A minibinder for a chalcone isomerase domain-containing protein

The target is a chalcone isomerase domain-containing protein from Pseudomonadota, and its partner is a helical minibinder of 68 residues. All structures and binding outcomes here are model predictions, not experimental results.

Target sequence: MSRLSWSQSLAALLLVASCGLAWAAPEPGDLKRCAELELRVAGLFHVGTAYLYLDQCSSASEILETVPKQFSLELARDFKGEDLIESARSTLTRNLGVDRADQLPEALRCLADAYVDADSGDRYDVVYRPGEGLGLYLNERLLQSCDDSEDAEKYFMIWFGEDPFHRRMRDRLLEQARETAAAS

Starting binder: QPSAPMSDDEARELFREIMRLAERLIDNDDDDDDDDEDREELAEEIRRYESQGANLSPLILALLRIDQ

The predicted pose of the binder on its target:
Amino acid sequence: MSRLSWSQSLAALLLVASCGLAWAAPEPGDLKRCAELELRVAGLFHVGTAYLYLDQCSSASEILETVPKQFSLELARDFKGEDLIESARSTLTRNLGVDRADQLPEALRCLADAYVDADSGDRYDVVYRPGEGLGLYLNERLLQSCDDSEDAEKYFMIWFGEDPFHRRMRDRLLEQARETAAAS
Amino acid sequence: QPSAPMSDDEARELFREIMRLAERLIDNDDDDDDDDEDREELAEEIRRYESQGANLSPLILALLRIDQ
């Protein structure tokens, strides 16, 4: 009755899973900070602080292309995850010219659906890396990774598309990234 | 704030009033001193909305979309 094969099988499964997970998600944190902007409503209410990271700040001219990039938001207010999901879906559909969220490319749905409730003081990071895809982080914990499938790099249309989440934020972040590039 | 929580209908009406005021401020793209008074009114209405325990997410996201 000395059957140790069951426990050995569990150990083997855990080791395989660990190896796969270590390779799968694009990591935040080793891109250059190119811009930062405090977000306010009506010039008075602090909503949060947005950050743009690139491998080099001159890459801002290619922000919607297949370049390494990170957008981060430090929250100054609470947000419900369901409202963040709907905002991401709505912004992506209008920028891609589709009528419904289920018409979005798979990688974009995958990431947009991953938002959760967040509180004041929390930080979201969204990372795209060519060949690795998209990653969504809350307070440096991975919430979701999505493969570099068709149009994954276009998730950044939410902030940098023709009809973005917030036009002044887009313009100011891109202007700052260009200024940072020129100063280096 | 010692006020009772507002009803769902009252919250929806305040949301619409906030959006109407914000749209007026955006449509009036003059840099005018009267705009400062209207901004303070908008700020006060948003604080009132928040103080009633209403879900602020949809309002803030809507305001960010139009606040250019």

The target's site has a nonpolar centre formed by V41, L44, F45, V47, F79 and F165. Polar residues border it: R77, K80 and D83 on one side, and R94, D163, H166, R167 and R168 on the other. The binder lays its second helix against target L44 and F45, while its third presents I60, L61, L63 and L64 to the centre. Each design is made from, and compared with, the best so far, called the reference. The starting binder holds that role until it is bettered.

The first design carries R39A, E40I, E50K and S57D, and by the model it is far less likely to bind. In the reference, binder E50 forms a salt bridge with target R77, and binder S57 hydrogen-bonds to the backbone of target K80, beside D83. No reliable pose emerges, but lysine near R77 and aspartate near D83 would both bring like charges together.

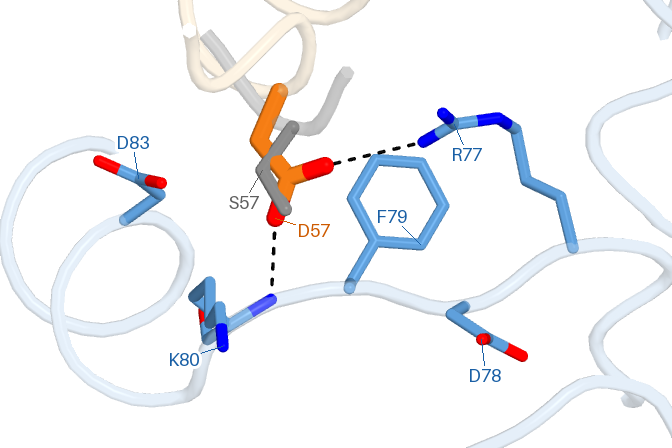
S57D near target K80 and D83, with the old side chain gray, the new one orange and target residues blue. Here and below, any dashes link polar atoms that lie close in one sampled model; a bond that most other predictions lack is treated as absent in the text.

With L56Y, S57Q, R65I and D67W, binding is far less likely, and the model cannot place the binder with confidence. Isoleucine cannot keep the salt bridge from binder R65 to target D163, and glutamine may be too long for the serine's place against target F79 and D83.

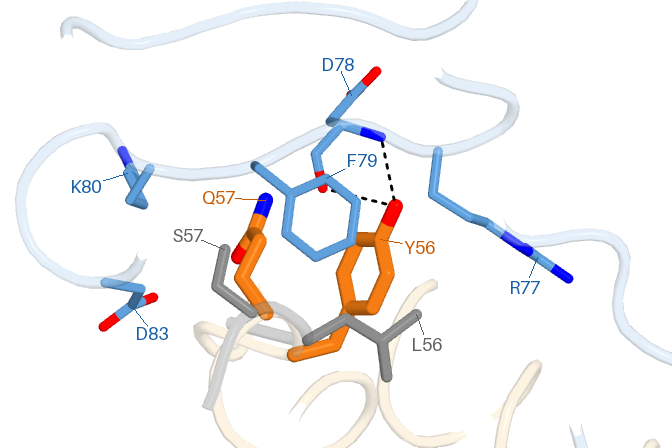
S57Q and L56Y beside target R77, F79, K80 and D83.

The model rates N55D, R65F and D67L together as less likely to bind. Binder F65 still lies against target R94 but forfeits the salt bridge to D163. In the binder's loop, D55 trades a hydrogen bond to target D83 for a like-charge approach, while binder L67 only grazes target V41 and A42. The lost polar pairings plausibly explain the decline.

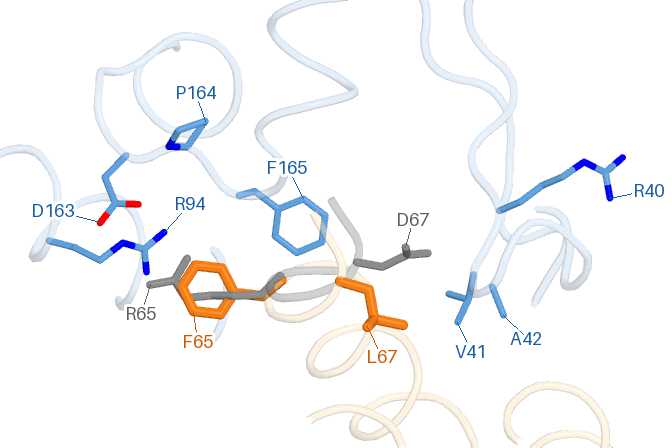
R65F and D67L with target V41, A42, R94 and D163.

A design with L64V, R65H and Q68P is, by the model, about as likely to bind as the reference, which stays. The shorter binder V64 loses target V47 but keeps V41, F165 and H166. Binder H65 hydrogen-bonds to target R94 and D163, and the backbone of binder P68 bonds to target R168. Each position still has a partner, which may be why little changes.

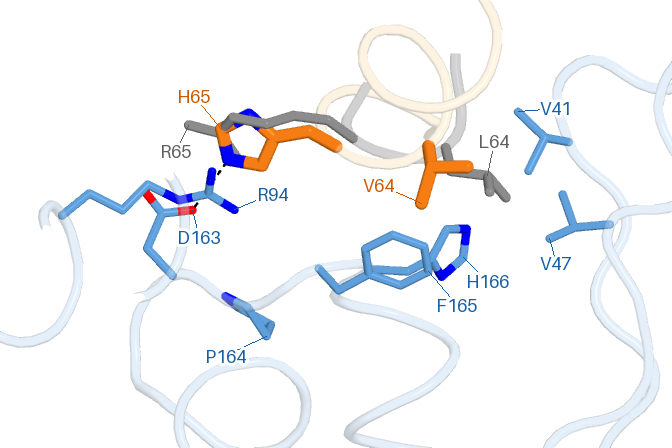
L64V and R65H among target V41, V47, R94, D163 and F165.

Combining S57R, L61A and L64F makes binding far less likely in the model, with no dependable pose. Binder L61 ordinarily spans target F79, D83, S87 and F165, a surface alanine is probably too small to cover. The arginine and phenylalanine, meanwhile, add bulk where the chains already meet.

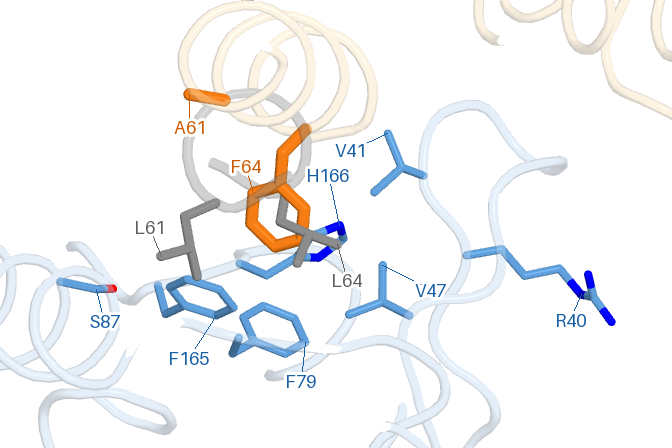
L64F and L61A facing target V41, V47, F79 and F165.

Next come S57D, P58D and D67N, and the model finds the design far less likely to bind. Binder S57 and P58 both rest on target D83 in the reference, so two aspartates there would be expected to repel it. With no trustworthy structure, the part played by binder N67 at the edge is unknown.

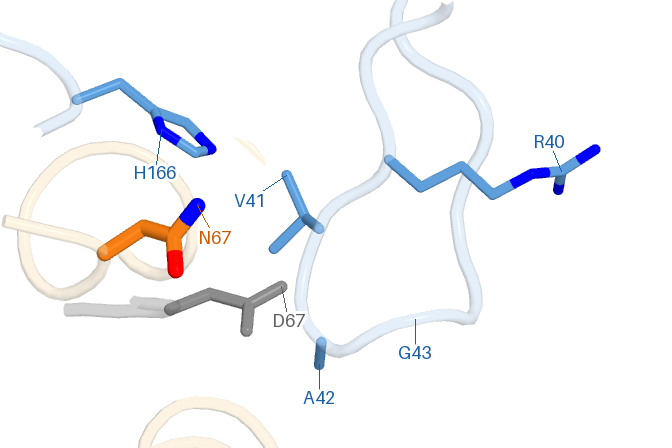
D67N near target R40, V41, A42 and H166.

I60N, R65T and Q68E leave the design far less likely to bind by the model, and its placement uncertain. Binder I60 sits among target V47, R77 and F79, where an asparagine amide would probably shed water without finding good hydrogen bonds. Threonine at binder position 65 also removes the charge that pairs with target D163.

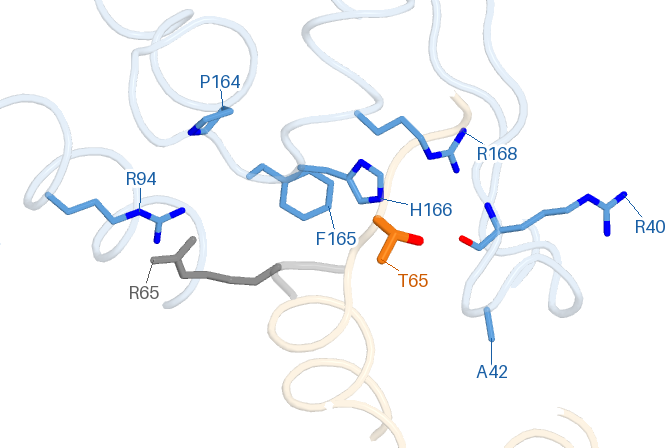
R65T laid onto the earlier design's pose, near target R94, F165 and H166.

The design bearing R39T, P58K and I60F is more likely to bind, by the model. Binder F60 keeps the isoleucine's partners and also reaches target V41 and F45, setting an aromatic ring against both F45 and F79. Binder K58 makes a salt bridge with target D83, which proline merely leaned on. Binder S57 gains a hydrogen bond to that same aspartate, and binder T39 settles against target A42. Fuller packing and charge pairing may both contribute, and all three mutations pass into the new reference.

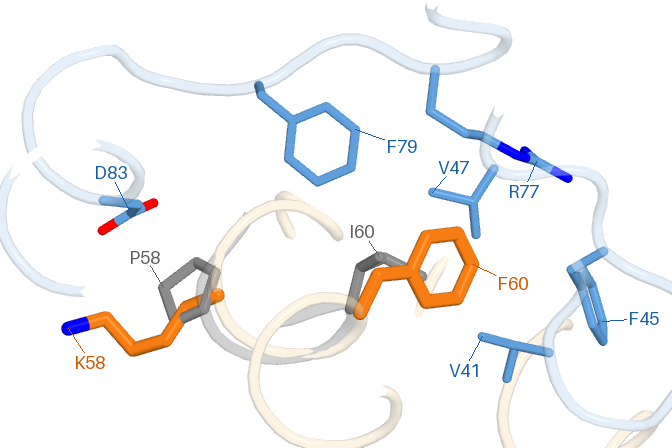
I60F and P58K with target V41, F45, F79 and D83.

When S57T, K58G and L64M are added, the model judges binding far less likely. Glycine gives up the salt bridge to target D83 and may loosen the start of the binder's third helix. Binder T57 keeps the bond to the target K80 backbone but not the one to D83. Binder M64 exchanges target V47 for target L39, and binder F60 loses target F79, suggesting a disturbed fit along the helix.

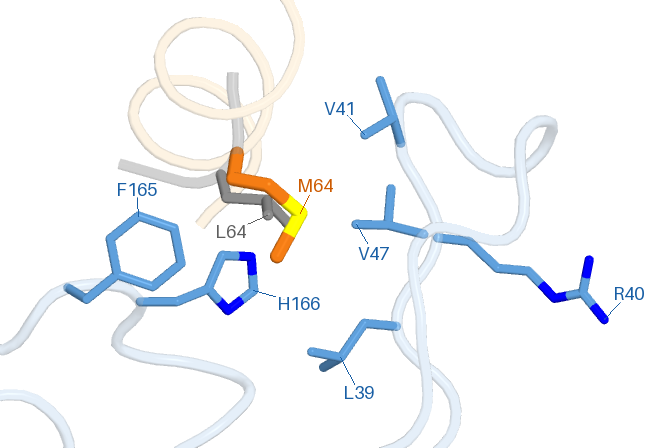
L64M among target L39, V41, V47, F165 and H166.

E40Y, A43E and R65I give a design the model considers less likely to bind. Binder I65 finds target F165 but abandons R94 and D163, and the salt bridge from binder E50 to target R77 also goes. Binder Y40 has no lasting partner, and binder E43 puts a charge against nonpolar target F45. New hydrogen bonds from binder D67 apparently do not compensate.

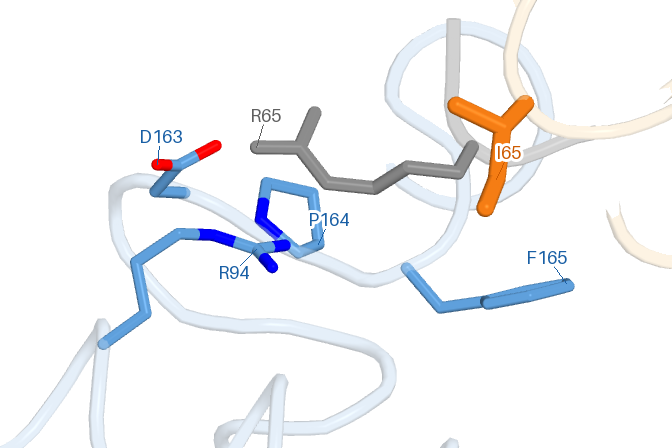
R65I beside target R94, D163 and F165.

With R47V, N55E and F60S, the modelled likelihood of binding is about unchanged, and the reference stays. Binder S60 retains only target F45 and F79, and binder V47 loses the arginine's contact with target F45. However, binder E55 gains a salt bridge to target K80, binder T39 and L42 meet target L44, and binder L63 meets target F45. These gains may offset the missing ring.

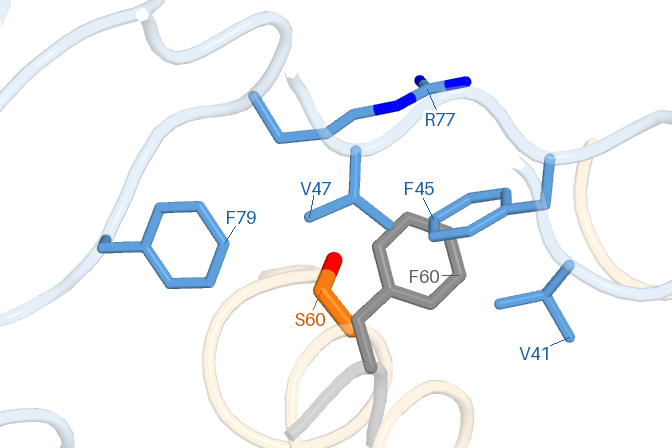
F60S facing target V41, F45, V47, R77 and F79.

By the model, K58I, F60L and R65D make the design far less likely to bind. The salt bridges to target D83 and D163 both disappear, and binder L60 reaches only target V41 and R77. The binder shifts, and its S57 lets go of the target K80 backbone, which suggests that the charge pairs help hold the helix in register.

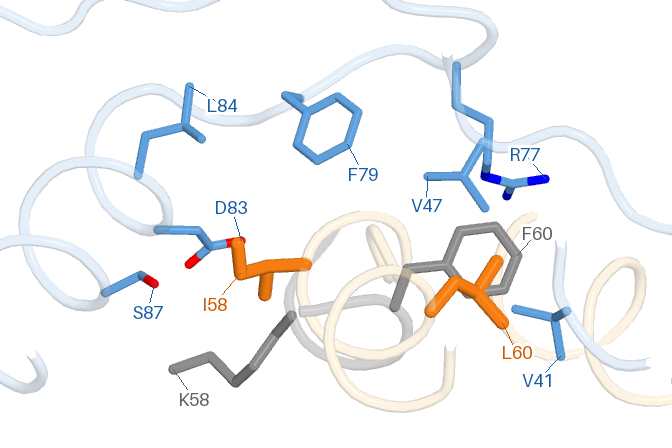
F60L and K58I with target V41, R77, F79 and D83.

A43I, N55D, D67E and Q68S produce a design that the model finds more likely to bind. Binder I43 covers target L44 as well as F45, as suits a larger nonpolar side chain. Binder D55 remains near target D83 but now forms a salt bridge with K80, which it lacked in its earlier setting. Binder E67 leaves target H166 and R168 to lie on target V41 and bond to the A42 backbone, while binder S68 adds contact with target H166 and a bond to the R167 backbone. The credit cannot be divided, and all four join the reference.

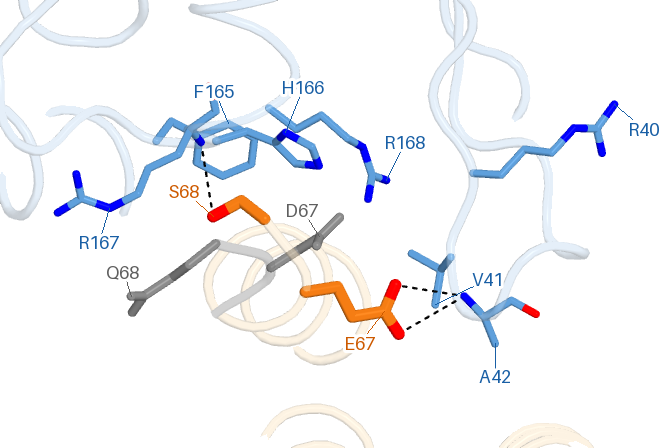
D67E and Q68S near target V41, A42, H166, R167 and R168.

Introducing T39M, L56F, L64R and S68R makes binding far less likely, and the model settles on no credible pose. Arginine at binder position 64 would push a charge among target V41, V47 and F165, and at position 68 it would approach positive target R167. The other two mutations replace residues that only brush the target.

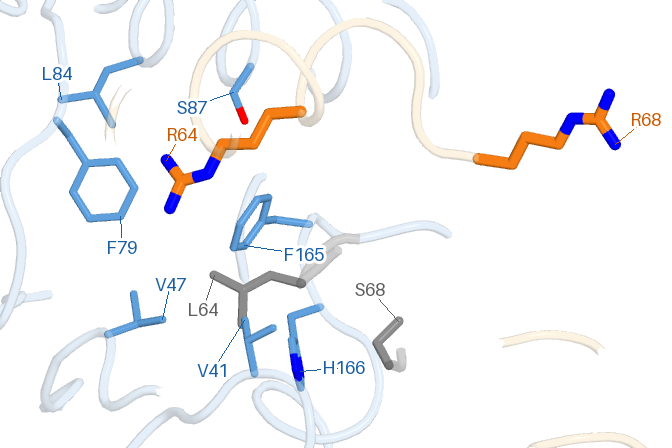
L64R and S68R laid onto the earlier design's pose, near target V41, V47, F165 and H166.

The design with D9A, A11K and E67L is more likely to bind, by the model, and becomes the reference. Positions 9 and 11, in the binder's first helix, have no persistent target contact before or after. Binder L67 loses the glutamate's hydrogen bond and only skims target V41 and A42, though binder S68 gains a backbone bond to target R168. The contacts do not readily explain the improvement.

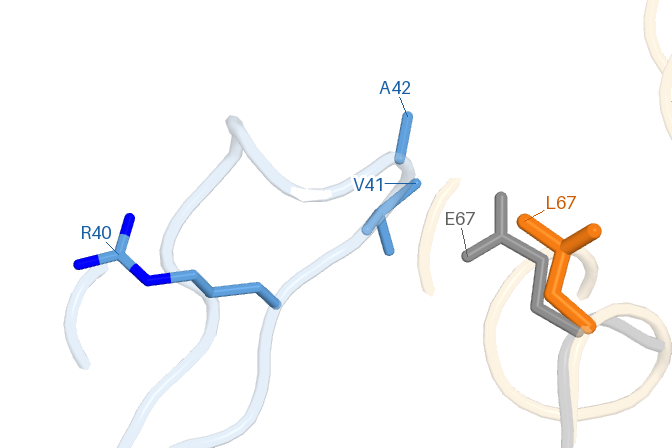
E67L beside target R40, V41 and A42.

F60A, L64A and R65Q render the design less likely to bind in the model. Binder A60 keeps only target F45, binder A64 loses target V47 and H166, and binder Q65 has no salt bridge to target D163. Thinner packing and the missing charge pair are both plausible causes.

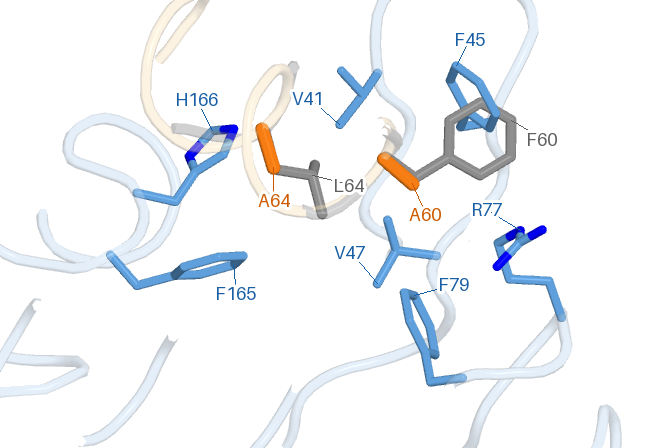
L64A and F60A facing target V41, F45, V47, F79 and F165.

With S57F, K58N, F60Y and L67I, the model rates binding far less likely and yields no convincing complex. Phenylalanine cannot make the serine's hydrogen bonds to target K80 and D83, and asparagine cannot keep the lysine's salt bridge. Tyrosine may also bury a hydroxyl in the nonpolar centre.

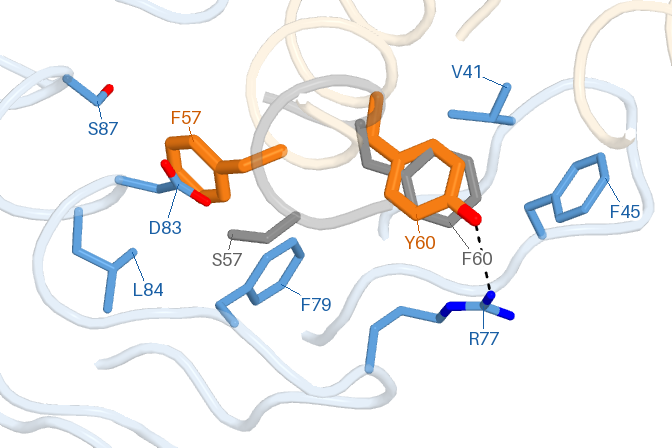
S57F and F60Y among target V41, F45, F79 and D83.

The best design carries D9A, A11K, R39T, A43I, N55D, P58K, I60F, D67L and Q68S. By the model, it is far more likely to bind than the starting binder, and its interface is confidently predicted.

Final binder: QPSAPMSDAEKRELFREIMRLAERLIDNDDDDDDDDEDTEELIEEIRRYESQGADLSKLFLALLRILS

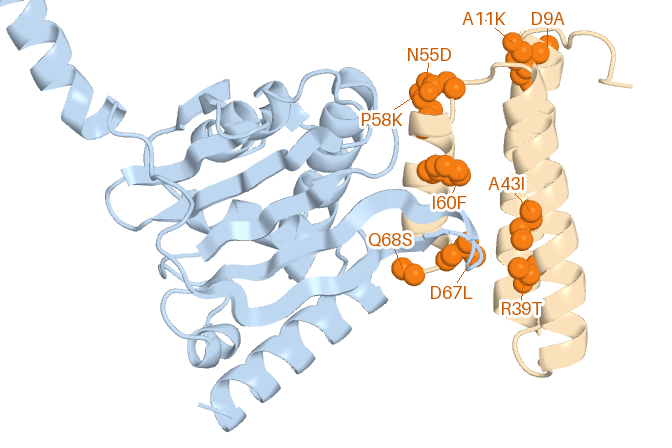
The final complex, with the target pale blue, the binder pale orange and side chains that differ from the start as orange spheres.

The predictions favor a nonpolar face held between polar anchors, although every mutation was judged alongside others. Binder F60, L61, L63 and L64 cover the centre around target V41, F79 and F165, while binder I43 and I46 cover target L44 and F45. Valine at binder position 64 and serine at 60 are tolerated when other contacts are gained. At one end of the third helix, the favored binder has a small hydrogen-bonding serine at 57, a lysine at 58 for target D83, and an acid at 55 that can pair with target K80. At the other, it has arginine, or possibly histidine, at 65 for target D163, and serine at 68 against the target backbone.

The predictions disfavor replacing binder S57, since every design that does so is far less likely to bind. They also count against acids at binder positions 57 and 58, a charged or bulkier residue at 64, stripping the central side chains to alanine, and any residue at 65 that leaves target D163 unpaired.